# Nanobody design against a bacterial DUF4258 domain-containing protein

Target, a bacterial DUF4258 domain-containing protein: MEGTKYFRDMLEERGINPSWVERAITTPEKVEDHDDGTRHFLRRIEEHENRWLRVVVNMRSQPNKAVTAFFDRRMRDKK

Starting nanobody, numbered sequentially: EVQLVESGGGTVQPGGSLRLSCEVSGTTVGTSAGGWDRQAPGKQRELVATILSDGEIYYADSVKGRFAISRDKDKNTVYLEMNNLKPEDTAVYYCDVLWWDDDEGVFLLSWGQGTQVTVSS

A model of the two together, with the target as the first chain:
């Protein structure tokens, strides 16, 4: 079935609060649609030095499924 | 398993009011984030209003003071009350629900099919 590593485990490993993921998906500052069928939700996280959190959602699954989240250093100088 | 049924759209004159409903099945609105986006012809989809899982509410600046989002846990429904409607509010309105699935340890997102709101004289 599933292994022992979930999206939850990834968030814990990376120090990402699940509420930050919720905030990014529900109130994003930027949204990107990618041709691999994912949608990327980006939001700065005030509690984490206003760093950009990128949450990647698989838009081909039903329901859509969050697949990864990480702080994107490439966005460091963006507003 | 999760289904969203939107209703309440239609055509109204400027200054009119509408109430959109999004009836949710397959998850509980009281423990989920729920909201409304809209998309007008030729424009990008934009956030209108959302209620986070903890009850915190956000509105887009363009609708603040005119729209009110709420949810009814007994009916498992998210509402959008729209007052003082303007032609620029014309769009397809989509409801959405974001929830945490404990079994898979993941956030899941579902969207409604959309309901048309038209504000014209």
């Amino acid at each position: 079935m599933e292994g022992t590593k979930y999206f939850r485990d990834m968030l814990e490993e990376r120090g990402i609060n699940p509420s930050w993921v919720e905030r990014a998906i529900t109130t994003p500052e930027k949204v990107e649609d990618h041709d691999d069928g994912t949608r990327h939700f980006l939001r700065r996280i005030e509690e984490h030095e206003n760093r950009w959190l990128r949450v990647v959602v698989n838009m081909r699954s039903q329901p859509n499924k969050a697949v990864t989240a990480f702080f994107d250093r490439r966005m460091r100088d963006k507003k | 398993e999760v289904q969203l049924v939107e209703s309440g759209g239609g055509t109204v004159q400027p200054g009119g009011s509408l109430r959109l409903s999004c009836e949710v099945s397959g998850t509980t609105v009281g423990t989920s984030a729920g909201g409304w986006d809209r998309q007008a012809p030729g424009k990008q989809r934009e956030l209108v209003a959302t209620i986070l899982s903890d009850g915190e509410i956000y509105y887009a600046d363009s609708v603040k003071g005119r729209f009110a989002i709420s949810r009814d846990k007994d009916k498992n429904t998210v509402y959008l009350e729209m007052n003082n409607l303007k032609p620029e509010d014309t769009a397809v309105y989509y409801c959405d629900v974001l929830w945490w699935d404990d079994d898979e340890g993941v956030f899941l997102l579902s969207w409604g099919q959309g309901t048309q709101v038209t504000v014209s004289s």

All structures and binding changes were computed predictions, not laboratory measurements.

## 1. Y58N and L109F

Binder Y58, in CDR2, rested against target T27, while L109, in CDR3, shared a backbone hydrogen bond with target N64. The variant Y58N with L109F was flagged for a large predicted affinity loss.

F109 kept the bond and added packing against N64, but N58 had no stable partner. Lost tyrosine packing or phenylalanine's bulk could have been responsible.

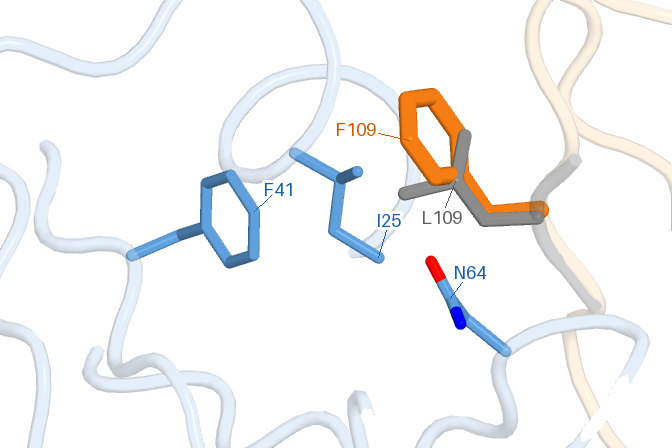
L109F near target I25, F41 and N64, with the old side chain gray, the new orange and target residues blue. Here and below, any dashes link polar atoms that lie close in one sampled model; a bond that most other predictions lack is treated as absent in the text.

## 2. V106W

Binder V106, in CDR3, lay against target F7, K65 and A66. When V106W was introduced, the prediction was much looser binding.

W106 touched F7 and K65 but not A66, and binder E104 lost its salt bridge to K65. Despite extra packing elsewhere, tryptophan was probably too large here.

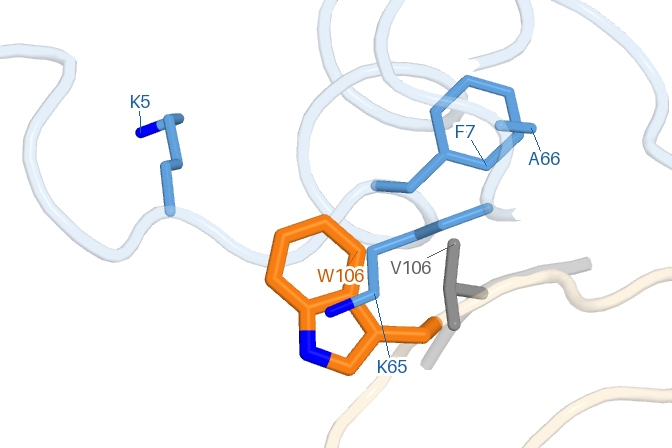
V106W beside target K5, F7, K65 and A66.

## 3. A33L and L109R

Binder A33, in CDR1, touched target E22, and binder L109 bonded to the backbone of target N64. With A33L and L109R, predicted binding deteriorated sharply versus the working design.

L33 still touched E22. R109 kept the backbone bond, packed against target I25 and hydrogen-bonded to its backbone. These contacts did not explain the loss.

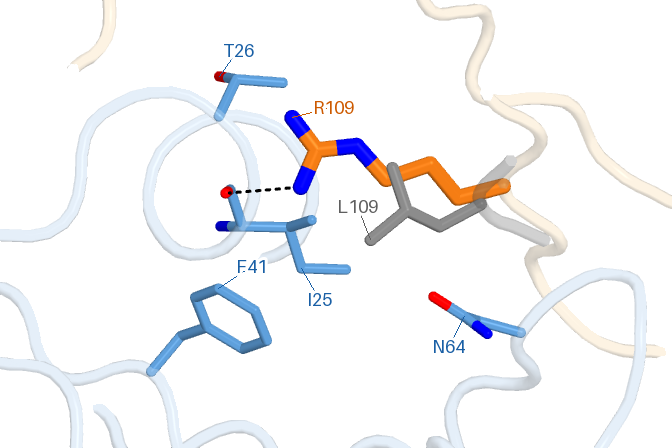
L109R beside target I25, T26, F41 and N64.

## 4. S53P

Binder S53, in CDR2, hydrogen-bonded to target E22 through both backbone and side chain. S53P was flagged for a predicted affinity loss.

P53 only grazed E22, and neighboring binder L52 lost its packing there. Proline has neither a backbone NH nor a hydroxyl to offer a carboxylate, which likely explained the cost.

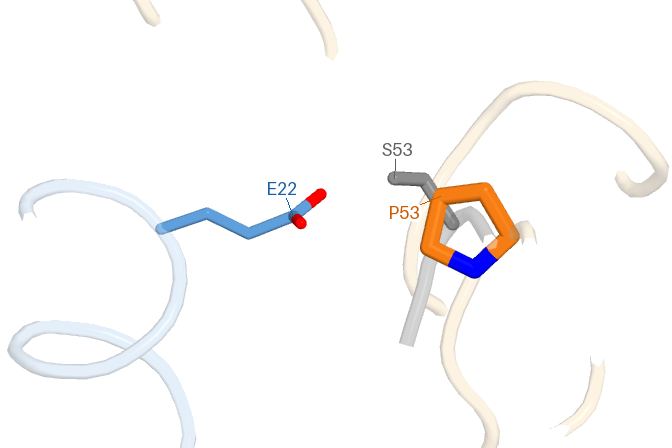
S53P beside target E22.

## 5. S110L

Binder S110, in CDR3, only brushed target P63. When S110L was introduced, predicted binding stayed about level, and the substitution was not kept.

L110 packed against P63. Other contacts came and went, with binder A33 and L52 both leaving target E22, so gains and losses may have cancelled.

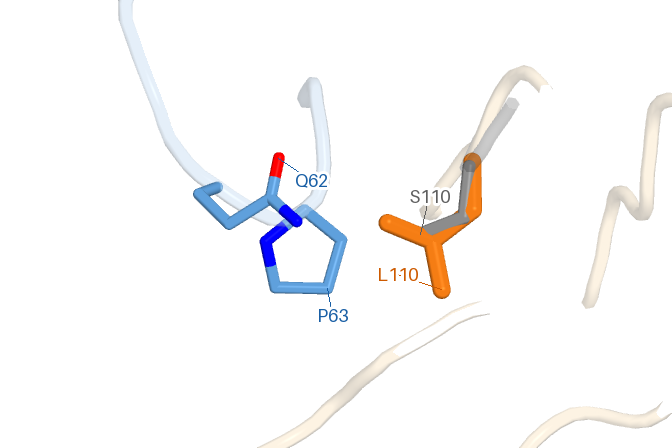
S110L near target Q62 and P63.

## 6. L98Y

Binder L98, in CDR3, nestled against target E22 and I25. With L98Y, modelled binding fell far below that of the working design.

Y98 met target I25 and T26 instead, and binder V106 lost target F7 and A66. The longer aromatic side chain may have fitted poorly against this helix and shifted the loop.

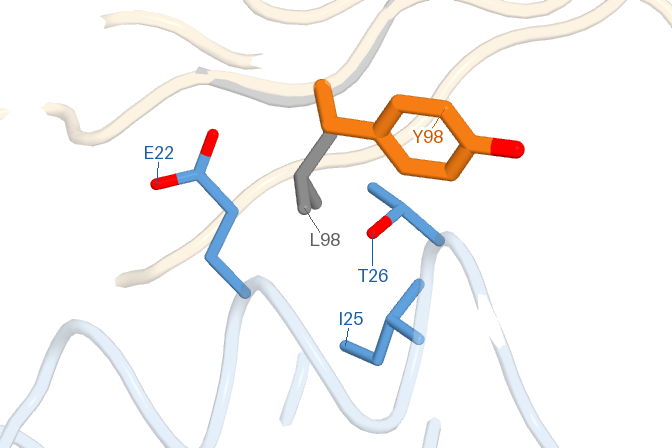
L98Y beside target E22, I25 and T26.

## 7. L98F and E104W

In CDR3, binder L98 touched target E22 and I25, and binder E104 paired with target K65. L98F with E104W was flagged for a large predicted drop in affinity.

No reliable binding arrangement emerged, so contacts could not be read. Crowding at position 98 and removal of the salt bridge were both plausible causes.

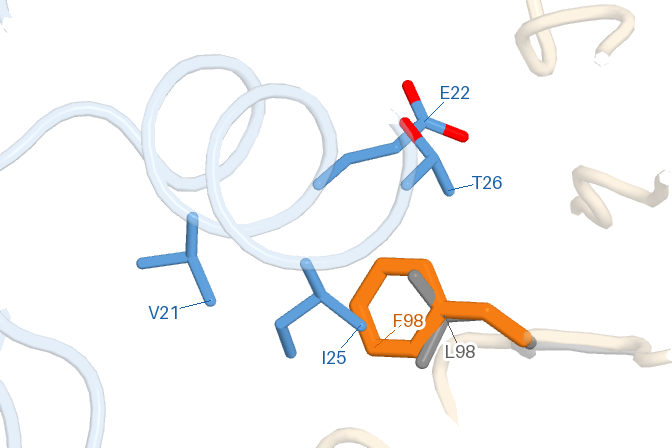
L98F with target V21, E22, I25 and T26.

## 8. L98N and L109E

Binder L98 supplied nonpolar packing against target E22 and I25, and binder L109 a backbone bond to target N64. Introducing L98N and L109E gave much looser predicted binding.

The nanobody's placement was again uncertain. Polar replacements for two leucines may have weakened hydrophobic packing, but their effects could not be separated.

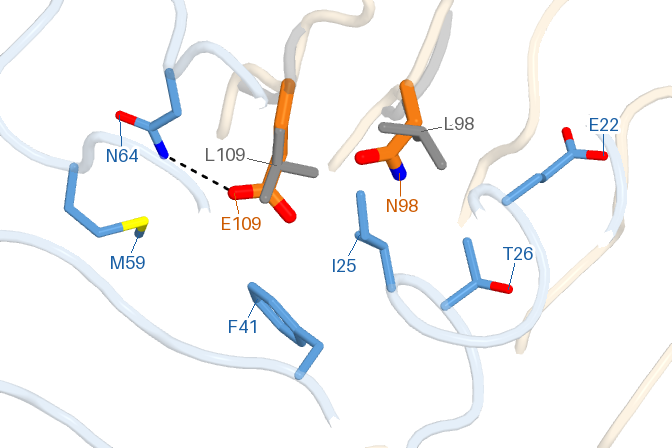
L109E and L98N with target E22, I25, T26, F41, M59 and N64.

## 9. L109R

Binder L109 held the target only through its backbone bond to N64. With L109R alone, predicted binding improved over the working design, and the substitution was carried forward.

R109 kept that bond and reached target I25, although binder L47 lost target T27. Arginine's long, flexible chain probably supplied packing that leucine could not. This pointed to A33L as the liability in variant 3.

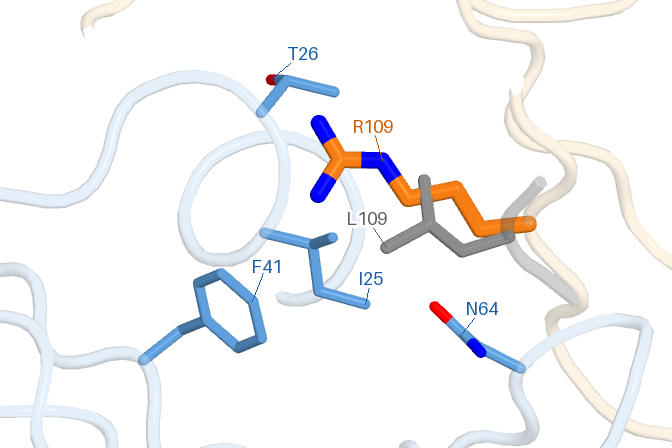
L109R near target I25, T26, F41 and N64.

## 10. F107H

Binder F107, in CDR3, sat against target P18, V21 and E22 and shared a backbone bond with target A66. F107H was flagged for a large loss of predicted affinity.

H107 lay against target P63 and K65 instead, and binder D102 and G105 lost their bonds to target R8. The smaller, more polar ring apparently failed to anchor the loop.

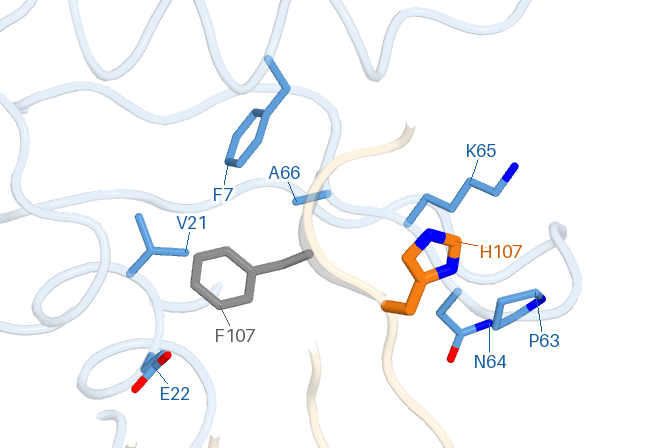
F107H with target F7, V21, E22, P63, N64, K65 and A66.

## 11. E56D

Binder E56, in CDR2, had no lasting contact with the target. When E56D was introduced, computed binding was essentially steady, and the working design stayed unchanged.

D56 found no partner either, though binder L47 regained target T27. Shortening a side chain outside the interface while keeping its charge probably mattered little.

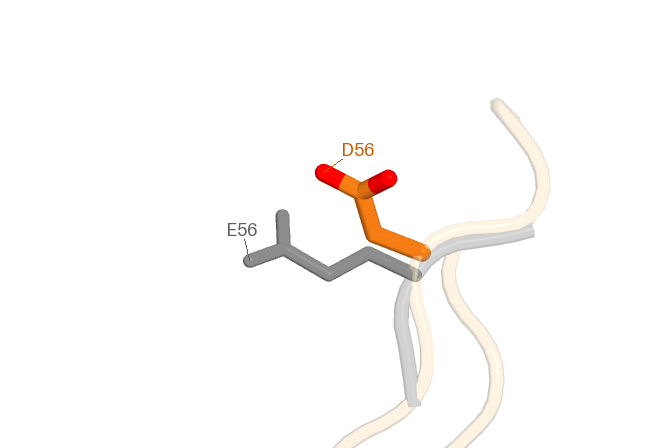
E56D, with no target residue close enough to draw.

## 12. W99Y and L108G

In CDR3, binder W99 touched target P63, and binder L108 covered target P63 and K65. With W99Y and L108G, predicted binding deteriorated greatly versus the working design.

Y99 retained P63, but G108 merely skimmed target N64 and K65, and binder G105 and W111 lost hydrogen bonds. Glycine's missing side chain and flexibility offered a likely reason, although W99Y could have contributed.

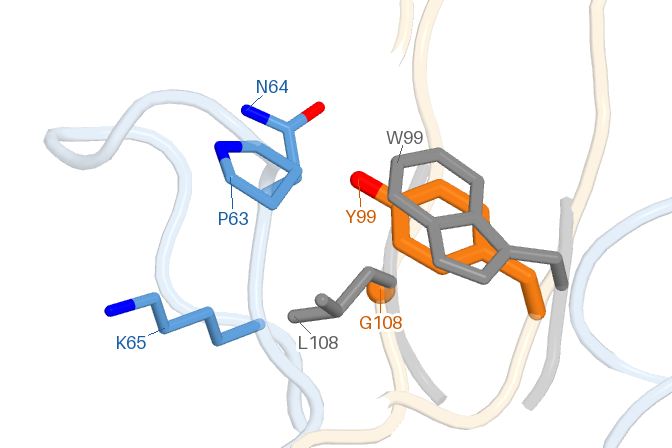
L108G and W99Y near target P63, N64 and K65.

## 13. S53H

Binder S53 made backbone and side-chain hydrogen bonds to target E22. S53H was flagged as roughly neutral for predicted affinity and was not kept.

H53 preserved both bonds and added packing against E22. Set beside S53P, this suggested that hydrogen bonding mattered more here than size.

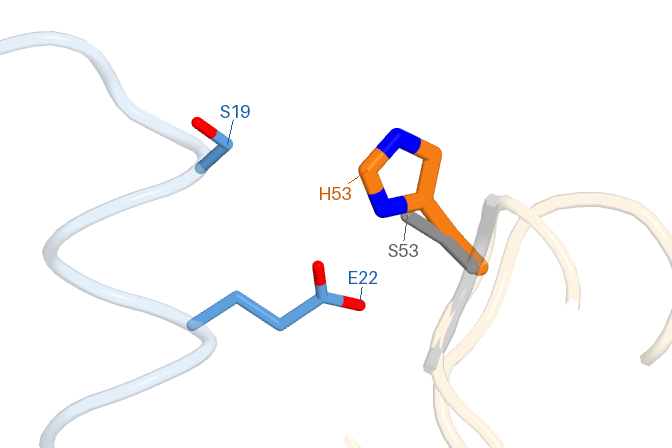
S53H near target S19 and E22.

## 14. A33S and V106T

Binder A33 touched target E22, and binder V106 touched target F7, K65 and A66. Introducing A33S and V106T gave tighter predicted binding, and both joined R109 in the working design.

S33 only brushed target E22 and T26. T106 stayed against F7 and K65 and hydrogen-bonded to the backbone of A66. Adding a hydroxyl to a valine-like shape plausibly helped, but neither substitution was tested alone.

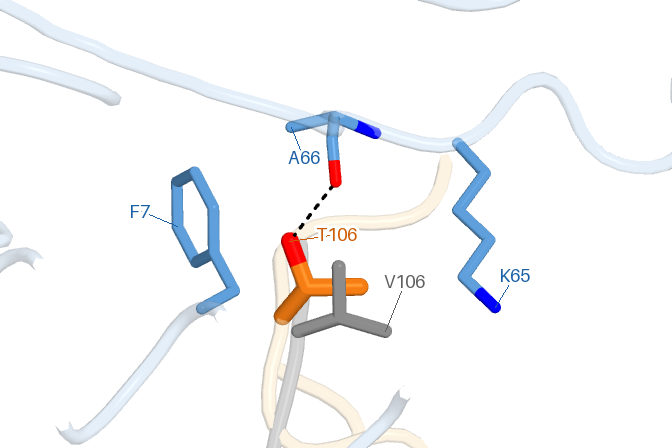
V106T beside target F7, K65 and A66.

## 15. T50S and G105Q

Binder T50, in CDR2, grazed target T26 and T27, while binder G105, in CDR3, shared a backbone bond with target R8. With T50S and G105Q, predicted binding held about steady versus the working design, and neither was kept.

S50 remained marginal. Q105 traded the backbone bond for a side-chain bond to R8 and packed against target Y6 and R8, possibly an even exchange.

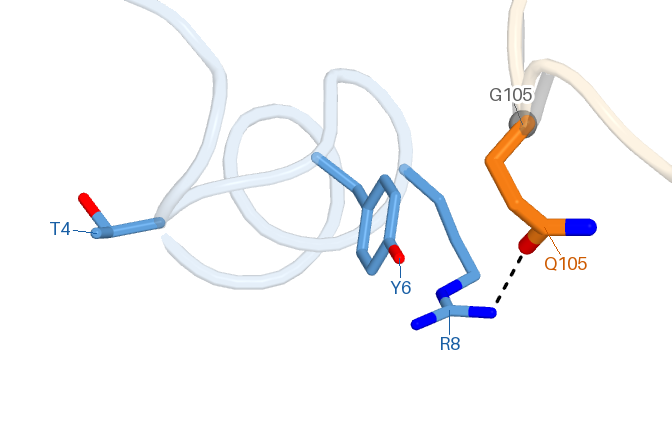
G105Q near target T4, Y6 and R8.

## 16. T106V and R109L

Binder T106 bonded to the backbone of target A66, and binder R109 leaned on target I25. The reversions T106V and R109L were flagged for a large predicted affinity loss.

V106 packed against target T4, F7, K65 and A66, while L109 kept only its bond to target N64. Losing the threonine's bond and the I25 packing probably outweighed new backbone bonds elsewhere in CDR3.

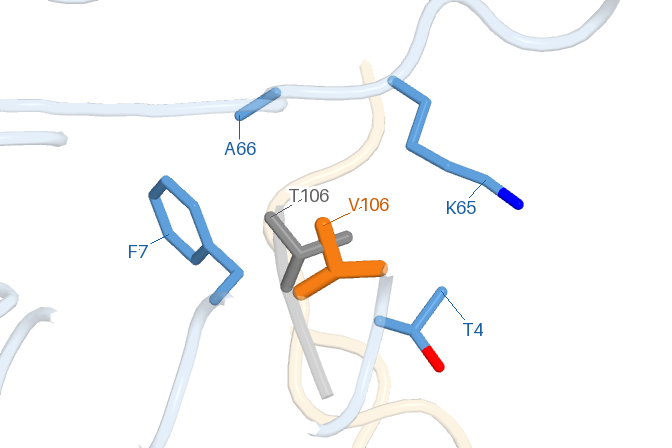
T106V beside target T4, F7, K65 and A66.

## The final design and what the target favored

The best design was variant 14, carrying A33S, V106T and L109R: EVQLVESGGGTVQPGGSLRLSCEVSGTTVGTSSGGWDRQAPGKQRELVATILSDGEIYYADSVKGRFAISRDKDKNTVYLEMNNLKPEDTAVYYCDVLWWDDDEGTFLRSWGQGTQVTVSS

Its interface was confidently modelled, and its predicted binding was far better than that of the starting nanobody.

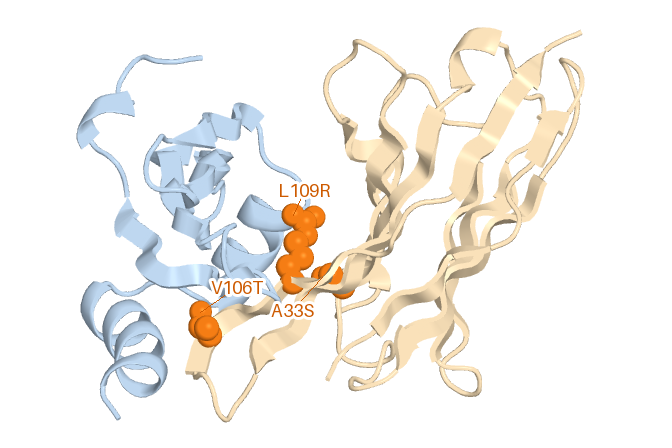
The final complex, with the target pale blue, the binder pale orange and the substituted side chains as orange spheres.

CDR3 carried most of the interface. The predictions favored leucine at binder position 98 against target E22 and I25, and phenylalanine at 107 against target P18, V21 and E22. They also favored keeping binder W99 and L108 over target P63. Arginine at 109 reached target I25 while preserving the backbone bond to target N64. Compact threonine at 106, bonded to target A66, was favored together with serine at 33.

Around this core, acidic binder D102 and E104 paired with target R8 and K65, though neither was changed alone. Binder position 53 suited a hydrogen-bond donor for target E22, either serine or histidine.

The predictions argued against proline at binder position 53, tyrosine at 98, tryptophan at 106, histidine at 107 and, by inference, leucine at 33. Extra packing at 53, 105 or 110 brought no clear predicted gain.